# Designing a Minibinder Against SepF

The target is the cell division protein SepF from Fusobacteriaceae, possibly a single domain of it. The binding site consists mainly of strands carrying hydrophobic and polar side chains, along with loops rich in charged residues.

Target sequence: MVADNNNVDIVFLKPSKFEDCVICAKYIKEDKIVNMNLSQLDDKDSRRVLDYVAGAIFITKADIVNVGNRIFCSVPVNKSFLNETDRESVRDYETEEEIIRG

The binder has 65 residues and three helices. Starting sequence: SEAQERANLRAMRRFFRLFAKQRKHGGVKMSAEEIIRAVARNMDMEPTPALVRRGERIMDEFEAQ

Folding the sequences together gives this model.
Amino acid sequence: MVADNNNVDIVFLKPSKFEDCVICAKYIKEDKIVNMNLSQLDDKDSRRVLDYVAGAIFITKADIVNVGNRIFCSVPVNKSFLNETDRESVRDYETEEEIIRG
Amino acid sequence: SEAQERANLRAMRRFFRLFAKQRKHGGVKMSAEEIIRAVARNMDMEPTPALVRRGERIMDEFEAQ
């Protein structure tokens, strides 16, 4: 089950057939963080899915992480620490997390 | 299996590291608990309270870096 909605930046996908690669590539092109659990595919289709999305990953300059256990995560360039640092400000809730930790 | 469970836990830790970095930089709106539960669910693992607490601690550590 995918736990994301319209405003989440992370998509969790578990392709059950090669043709699901189109959905994976779509979200990669939308600059979302895309988690692809390929465990339901055989080795042939897993490779085909990875080869298909590799084009989208390359064009969008996404960073691909092999998480292990047949899971791969595509991280878009616009969510790298370099791109994000300039736009995010610290809020009081981060300070509250430190207090809770302590 | 024990080998599969160990592999799942290693993958989850890599996820927690990755998503902690994204949360630190404001690129992800999901709470740490929401991320941990989604990762566990995607891996067909039960997000027990112990797993959630451990994941939250790991993500906090990475966010502090």

All structures here are computed models of target and binder, and all outcomes are predictions rather than measurements. Each trial makes a replacement in the parent sequence, meaning the best binder so far.

## Helix 2

Trial 1. Does Val39Met undermine what the parent sequence already does well?

Prediction: No, it builds on it, and Met39 is carried forward. Both side chains rest against target Phe12. Binder Ile35 now also reaches target Ile10, while binder Phe15 loses target Ile71. Methionine is longer and more flexible than valine, which may help the helix settle against the aromatic ring.

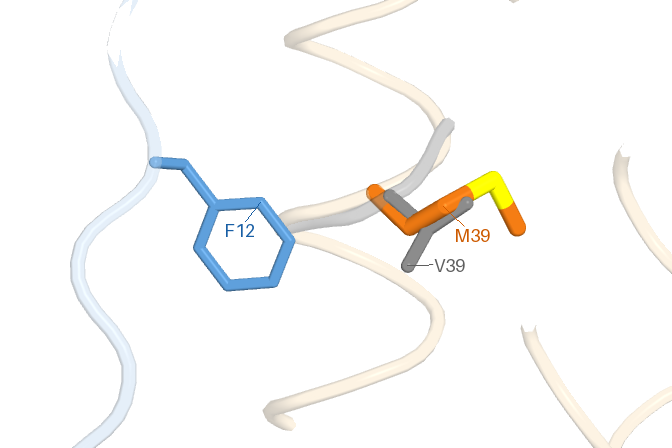
Val39Met beside target Phe12, with the old binder laid onto the new pose, the old side chain gray, the new one orange and the target residue blue. Dashes in these pictures mark polar contacts in a single prediction; the discussion ignores those that don't recur across predictions.

Trial 2. What impact does Ala38Val have on binding strength?

Prediction: Modelled binding strength decreases, so Ala38 stays. Either residue touches target Phe12, but the salt bridge from binder Lys21 to target Asp86 disappears. Valine's extra bulk may crowd a spot suited to a methyl group.

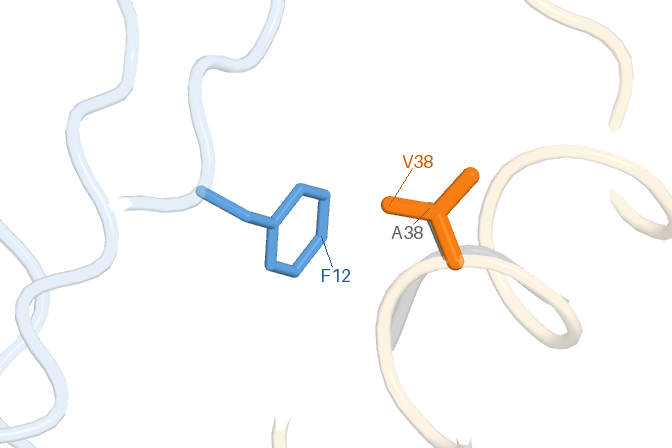
Ala38Val beside target Phe12.

Trial 3. Does Met39Ile compromise binding relative to the parent sequence?

Prediction: Yes, it compromises predicted binding. Isoleucine still meets target Phe12, but binder Phe15 loses that ring, while binder Asn42 gains a hydrogen bond to target Asn35. Isoleucine and valine both branch near the backbone and both trail methionine, suggesting that an unbranched chain fits better.

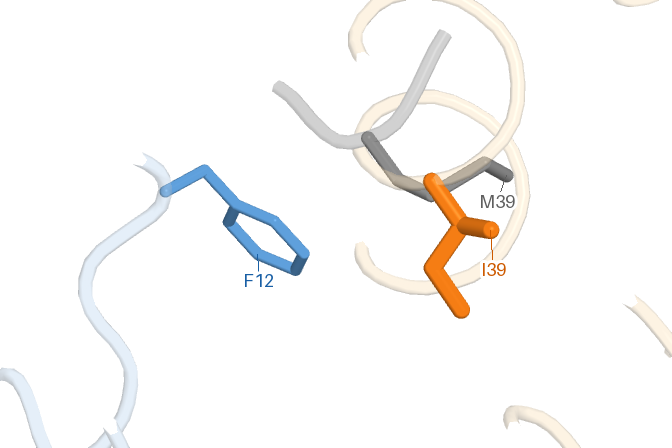
Met39Ile beside target Phe12.

## Helix 1

Trial 4. Is Phe19Arg harmful or helpful?

Prediction: Harmful, apparently. Phenylalanine lies against target Ile10, whereas arginine finds no lasting partner. The binder shifts, gaining a backbone hydrogen bond from its Lys29 to target Val8 and losing the salt bridge from its Lys21 to target Asp86. A charged group probably suits this hydrophobic patch poorly.

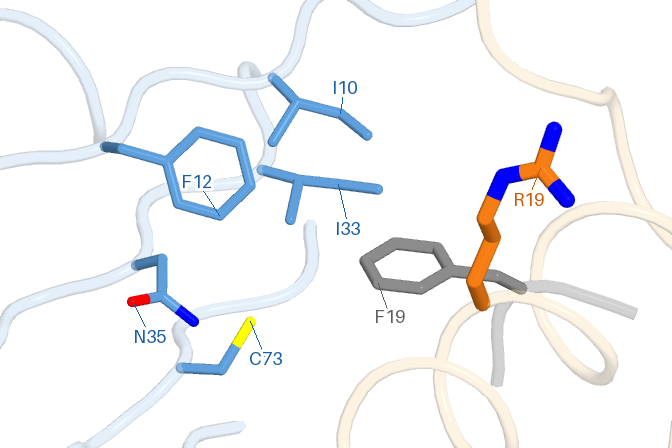
Phe19Arg among target Ile10, Phe12, Ile33, Asn35 and Cys73.

Trial 5. Does Arg14Pro undermine the parent sequence?

Prediction: No, it keeps pace, though it is not adopted. Proline retains arginine's contact with target Val67 but cannot form its salt bridge to target Glu96. Other contacts rearrange, and new packing against target Ile71 and Asp9 may offset the losses, despite proline's tendency to disrupt helices.

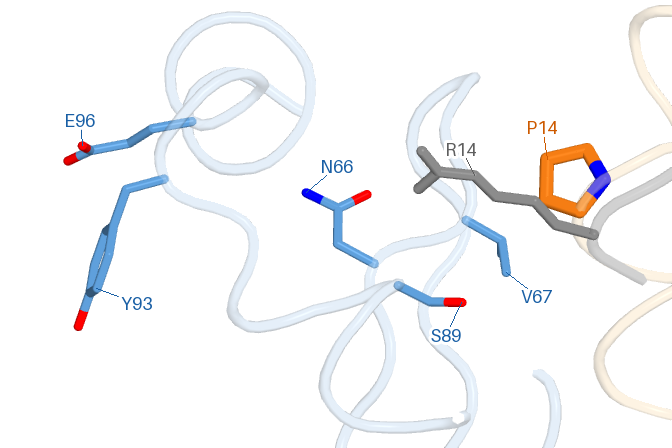
Arg14Pro with target Asn66, Val67, Ser89, Tyr93 and Glu96.

Trial 6. How does Phe15Leu affect binding strength?

Prediction: Computed binding strength increases greatly, and Leu15 joins the parent sequence. Phenylalanine touches target Phe12 and Asn35; leucine keeps Asn35 and exchanges Phe12 for Val67. The binder repositions, bringing its Met30 against target Asp9. A smaller hydrophobic side chain may let helix 1 sit more comfortably on the strands.

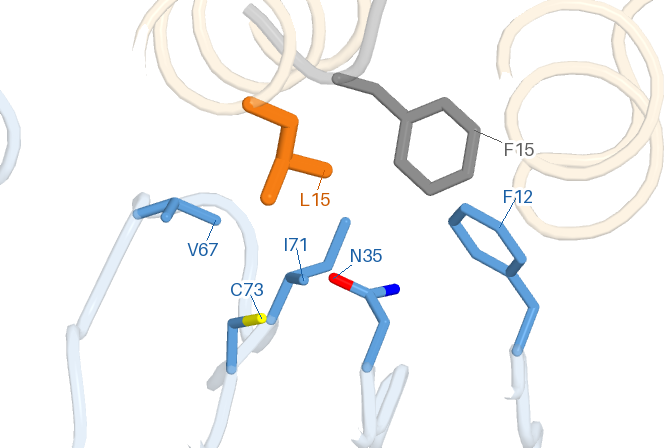
Phe15Leu among target Phe12, Asn35, Val67, Ile71 and Cys73.

Trial 7. Does Phe19Leu compromise binding?

Prediction: Yes, binding is expected to weaken. In the current parent sequence, Phe19 spans target Ile10, Phe12 and Cys73. Leucine keeps target Ile10 and reaches Ile33 but gives up Phe12 and Cys73. Hydrophobicity alone seems insufficient here without the ring's breadth.

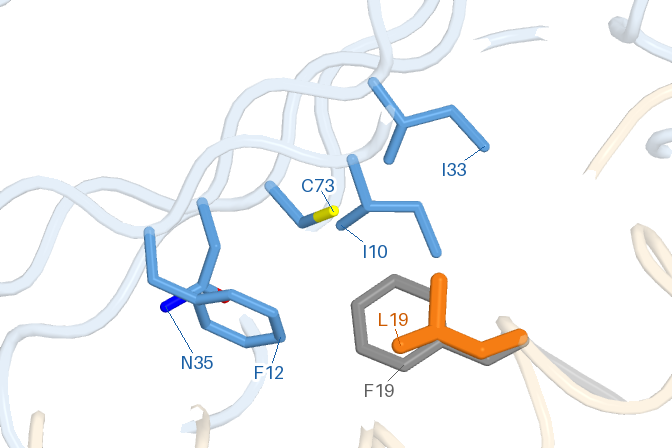
Phe19Leu among target Ile10, Phe12, Ile33, Asn35 and Cys73.

Trial 8. Is Gln4Glu harmful or helpful?

Prediction: Neither, apparently, so Gln4 stays. Glutamine, near the start of the helix, forms a hydrogen bond to target Asn69, which glutamate only grazes. That bond seems to contribute little.

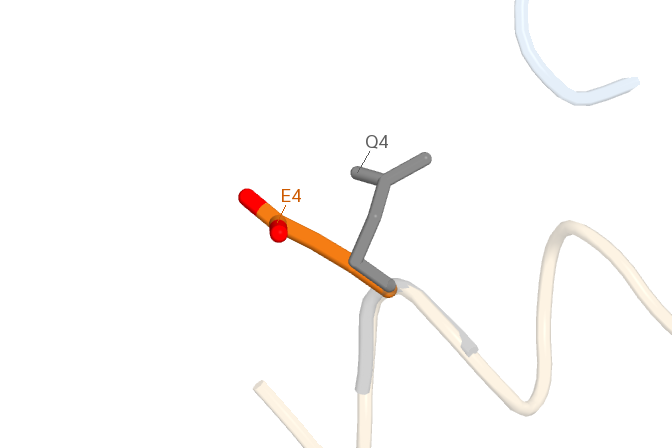
Gln4Glu, with the old binder laid onto the new pose and no target residue near enough to draw.

## The loop and helices 2 and 3

Trial 9. Does Val28Ala undercut what the parent sequence achieves?

Prediction: No, it holds level and is not adopted. In the loop, valine contacts target Asp9 and Ile10, while alanine merely brushes Asp9. New hydrogen bonds, from binder Gln22 to target Asp9 and from binder Lys29 to the backbone of target Asn6, may compensate.

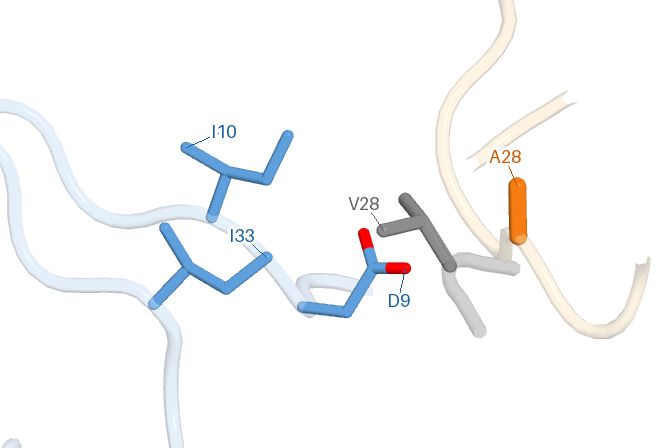
Val28Ala with target Asp9, Ile10 and Ile33.

Trial 10. What does Asn42Gln do to binding strength?

Prediction: Modelled binding strength falls. From helix 2, asparagine touches target Phe12 and forms hydrogen bonds with target Leu13, Lys14 and Asn37. Glutamine preserves much of this network and adds bonds to target Asn35, but loses the side-chain bond to Asn37. The contacts do not clearly explain the decline; the longer chain may fit with more strain.

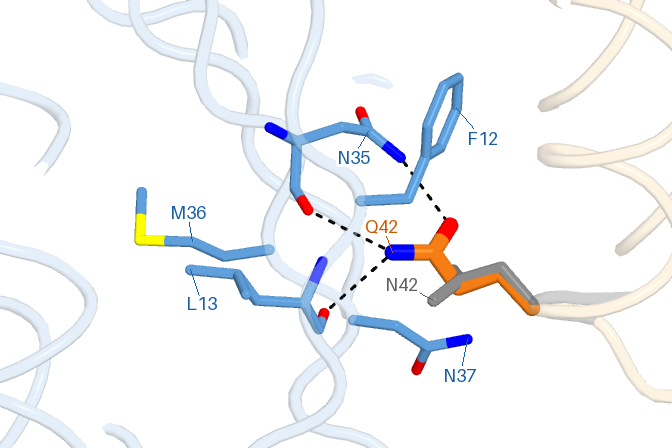
Asn42Gln with target Phe12, Leu13, Asn35, Met36 and Asn37, the old binder laid onto the new pose.

Trial 11. Does Arg57Lys compromise binding?

Prediction: No, predicted binding matches the parent sequence, which is retained. Neither residue at this helix 3 position engages the target steadily, and the positive charge is preserved.

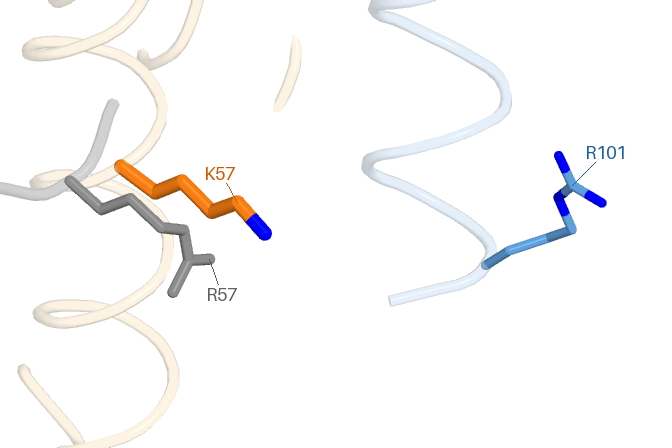
Arg57Lys with target Arg101.

## Helix 1 and the adjoining loop

Trial 12. Does Arg17Glu hurt or help?

Prediction: Neither, it seems, and Arg17 stays. Neither side chain has a stable target partner, which may explain why this helix position tolerates charge reversal. Binder Gln22 loses its hydrogen bond to the backbone of target Lys79 at no evident cost.

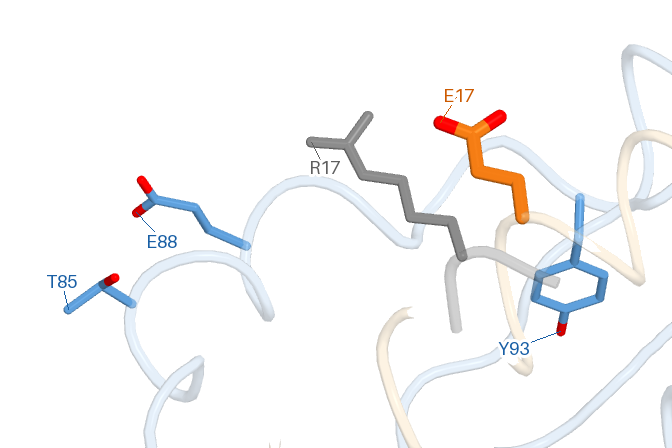
Arg17Glu with target Thr85, Glu88 and Tyr93.

Trial 13. Does Phe16Leu undermine the parent sequence?

Prediction: No, it improves on it, and Leu16 is carried forward. Neither residue holds a lasting contact with the target, though binder Lys21 gains packing against target Asp86. The benefit may be indirect, through how helix 1 sits, but the contacts leave the cause uncertain.

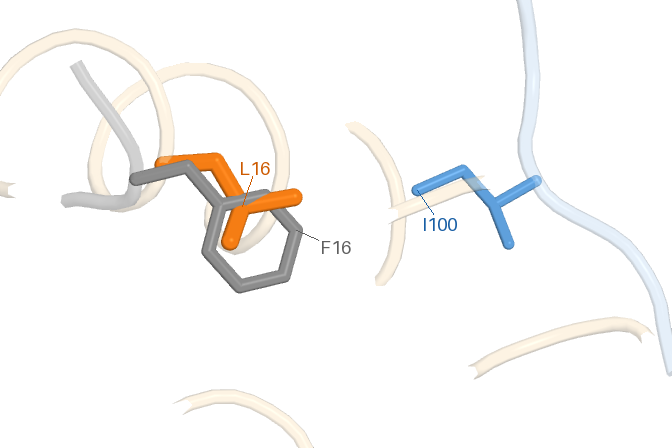
Phe16Leu with target Ile100.

Trial 14. What impact does Glu5Ile have on binding strength?

Prediction: Computed binding strength is essentially unaffected, so Glu5 stays. This early helix 1 position has no steady partner in either form. Binder Leu9 loses target Ile100 and binder Arg10 loses its salt bridge to target Glu96, suggesting that these contacts with the target's tail are dispensable.

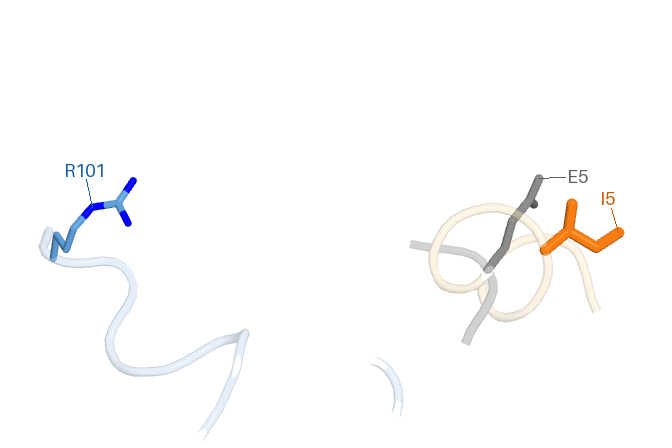
Glu5Ile with target Arg101.

Trial 15. Does Gly27Asn compromise binding?

Prediction: No, expected binding is about equal, and Gly27 stays. The loop glycine only skims target Asp9, whereas asparagine leans on target Lys79 and bonds to its backbone. Losses elsewhere, including the salt bridge from binder Lys21 to target Asp86, may cancel that gain.

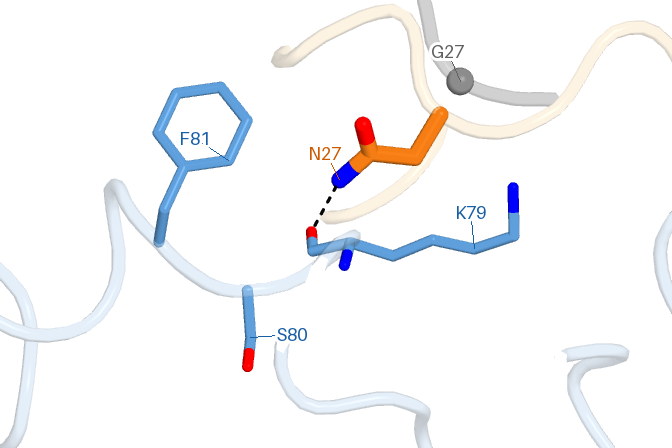
Gly27Asn with target Lys79, Ser80 and Phe81.

Trial 16. Is Phe19Val harmful or helpful?

Prediction: Harmful, it appears. Valine retains target Ile10 but loses Phe12 and Cys73, and the binder shifts. As with leucine, a smaller aliphatic side chain seems unable to cover the surface that the ring does.

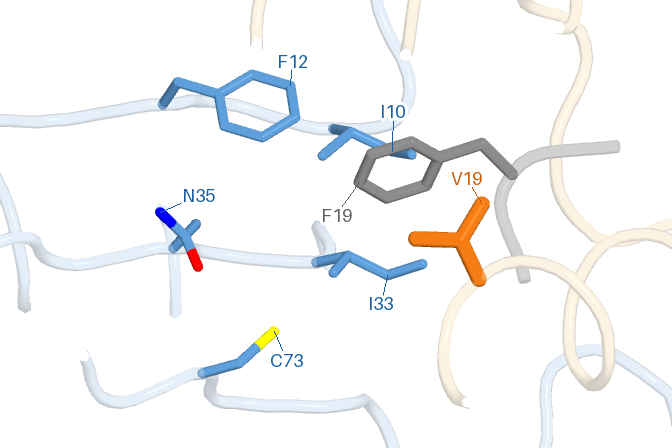
Phe19Val among target Ile10, Phe12, Ile33, Asn35 and Cys73.

## The whole interface

The best design is Phe15Leu + Phe16Leu + Val39Met, predicted to bind far better than the start, with a confidently modelled interface.

Final sequence: SEAQERANLRAMRRLLRLFAKQRKHGGVKMSAEEIIRAMARNMDMEPTPALVRRGERIMDEFEAQ

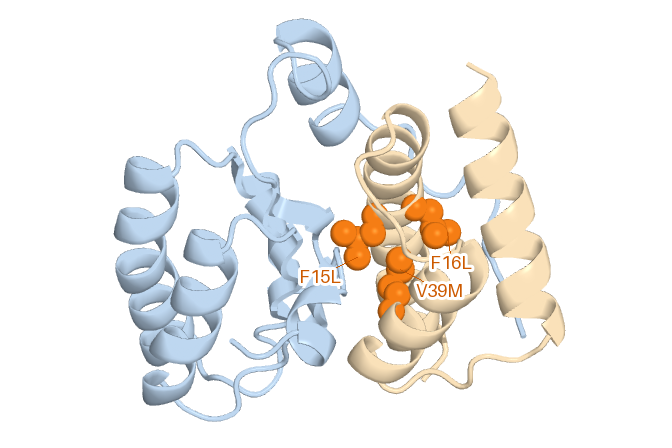
The final complex, with the target pale blue, the binder pale orange and side chains that differ from the start as orange spheres.

The predictions favor well-fitted hydrophobic side chains over the target's strands. On the binder, that means aromatic Phe19 across target Ile10, Phe12 and Cys73, and the smaller Leu15 against target Asn35, Val67 and Cys73. Around target Phe12, they favor a small residue at binder position 38, flexible methionine at 39 and the short amide of Asn42 with its hydrogen bonds. Leucine is also preferred to phenylalanine at binder position 16, for unclear reasons.

Binder positions 4, 5, 14, 17, 27, 28 and 57 each tolerate the one replacement tried. The predictions disfavor trading the ring at 19 for a charged or smaller side chain, enlarging 38 to valine, branching near the backbone at 39, and lengthening the amide at 42.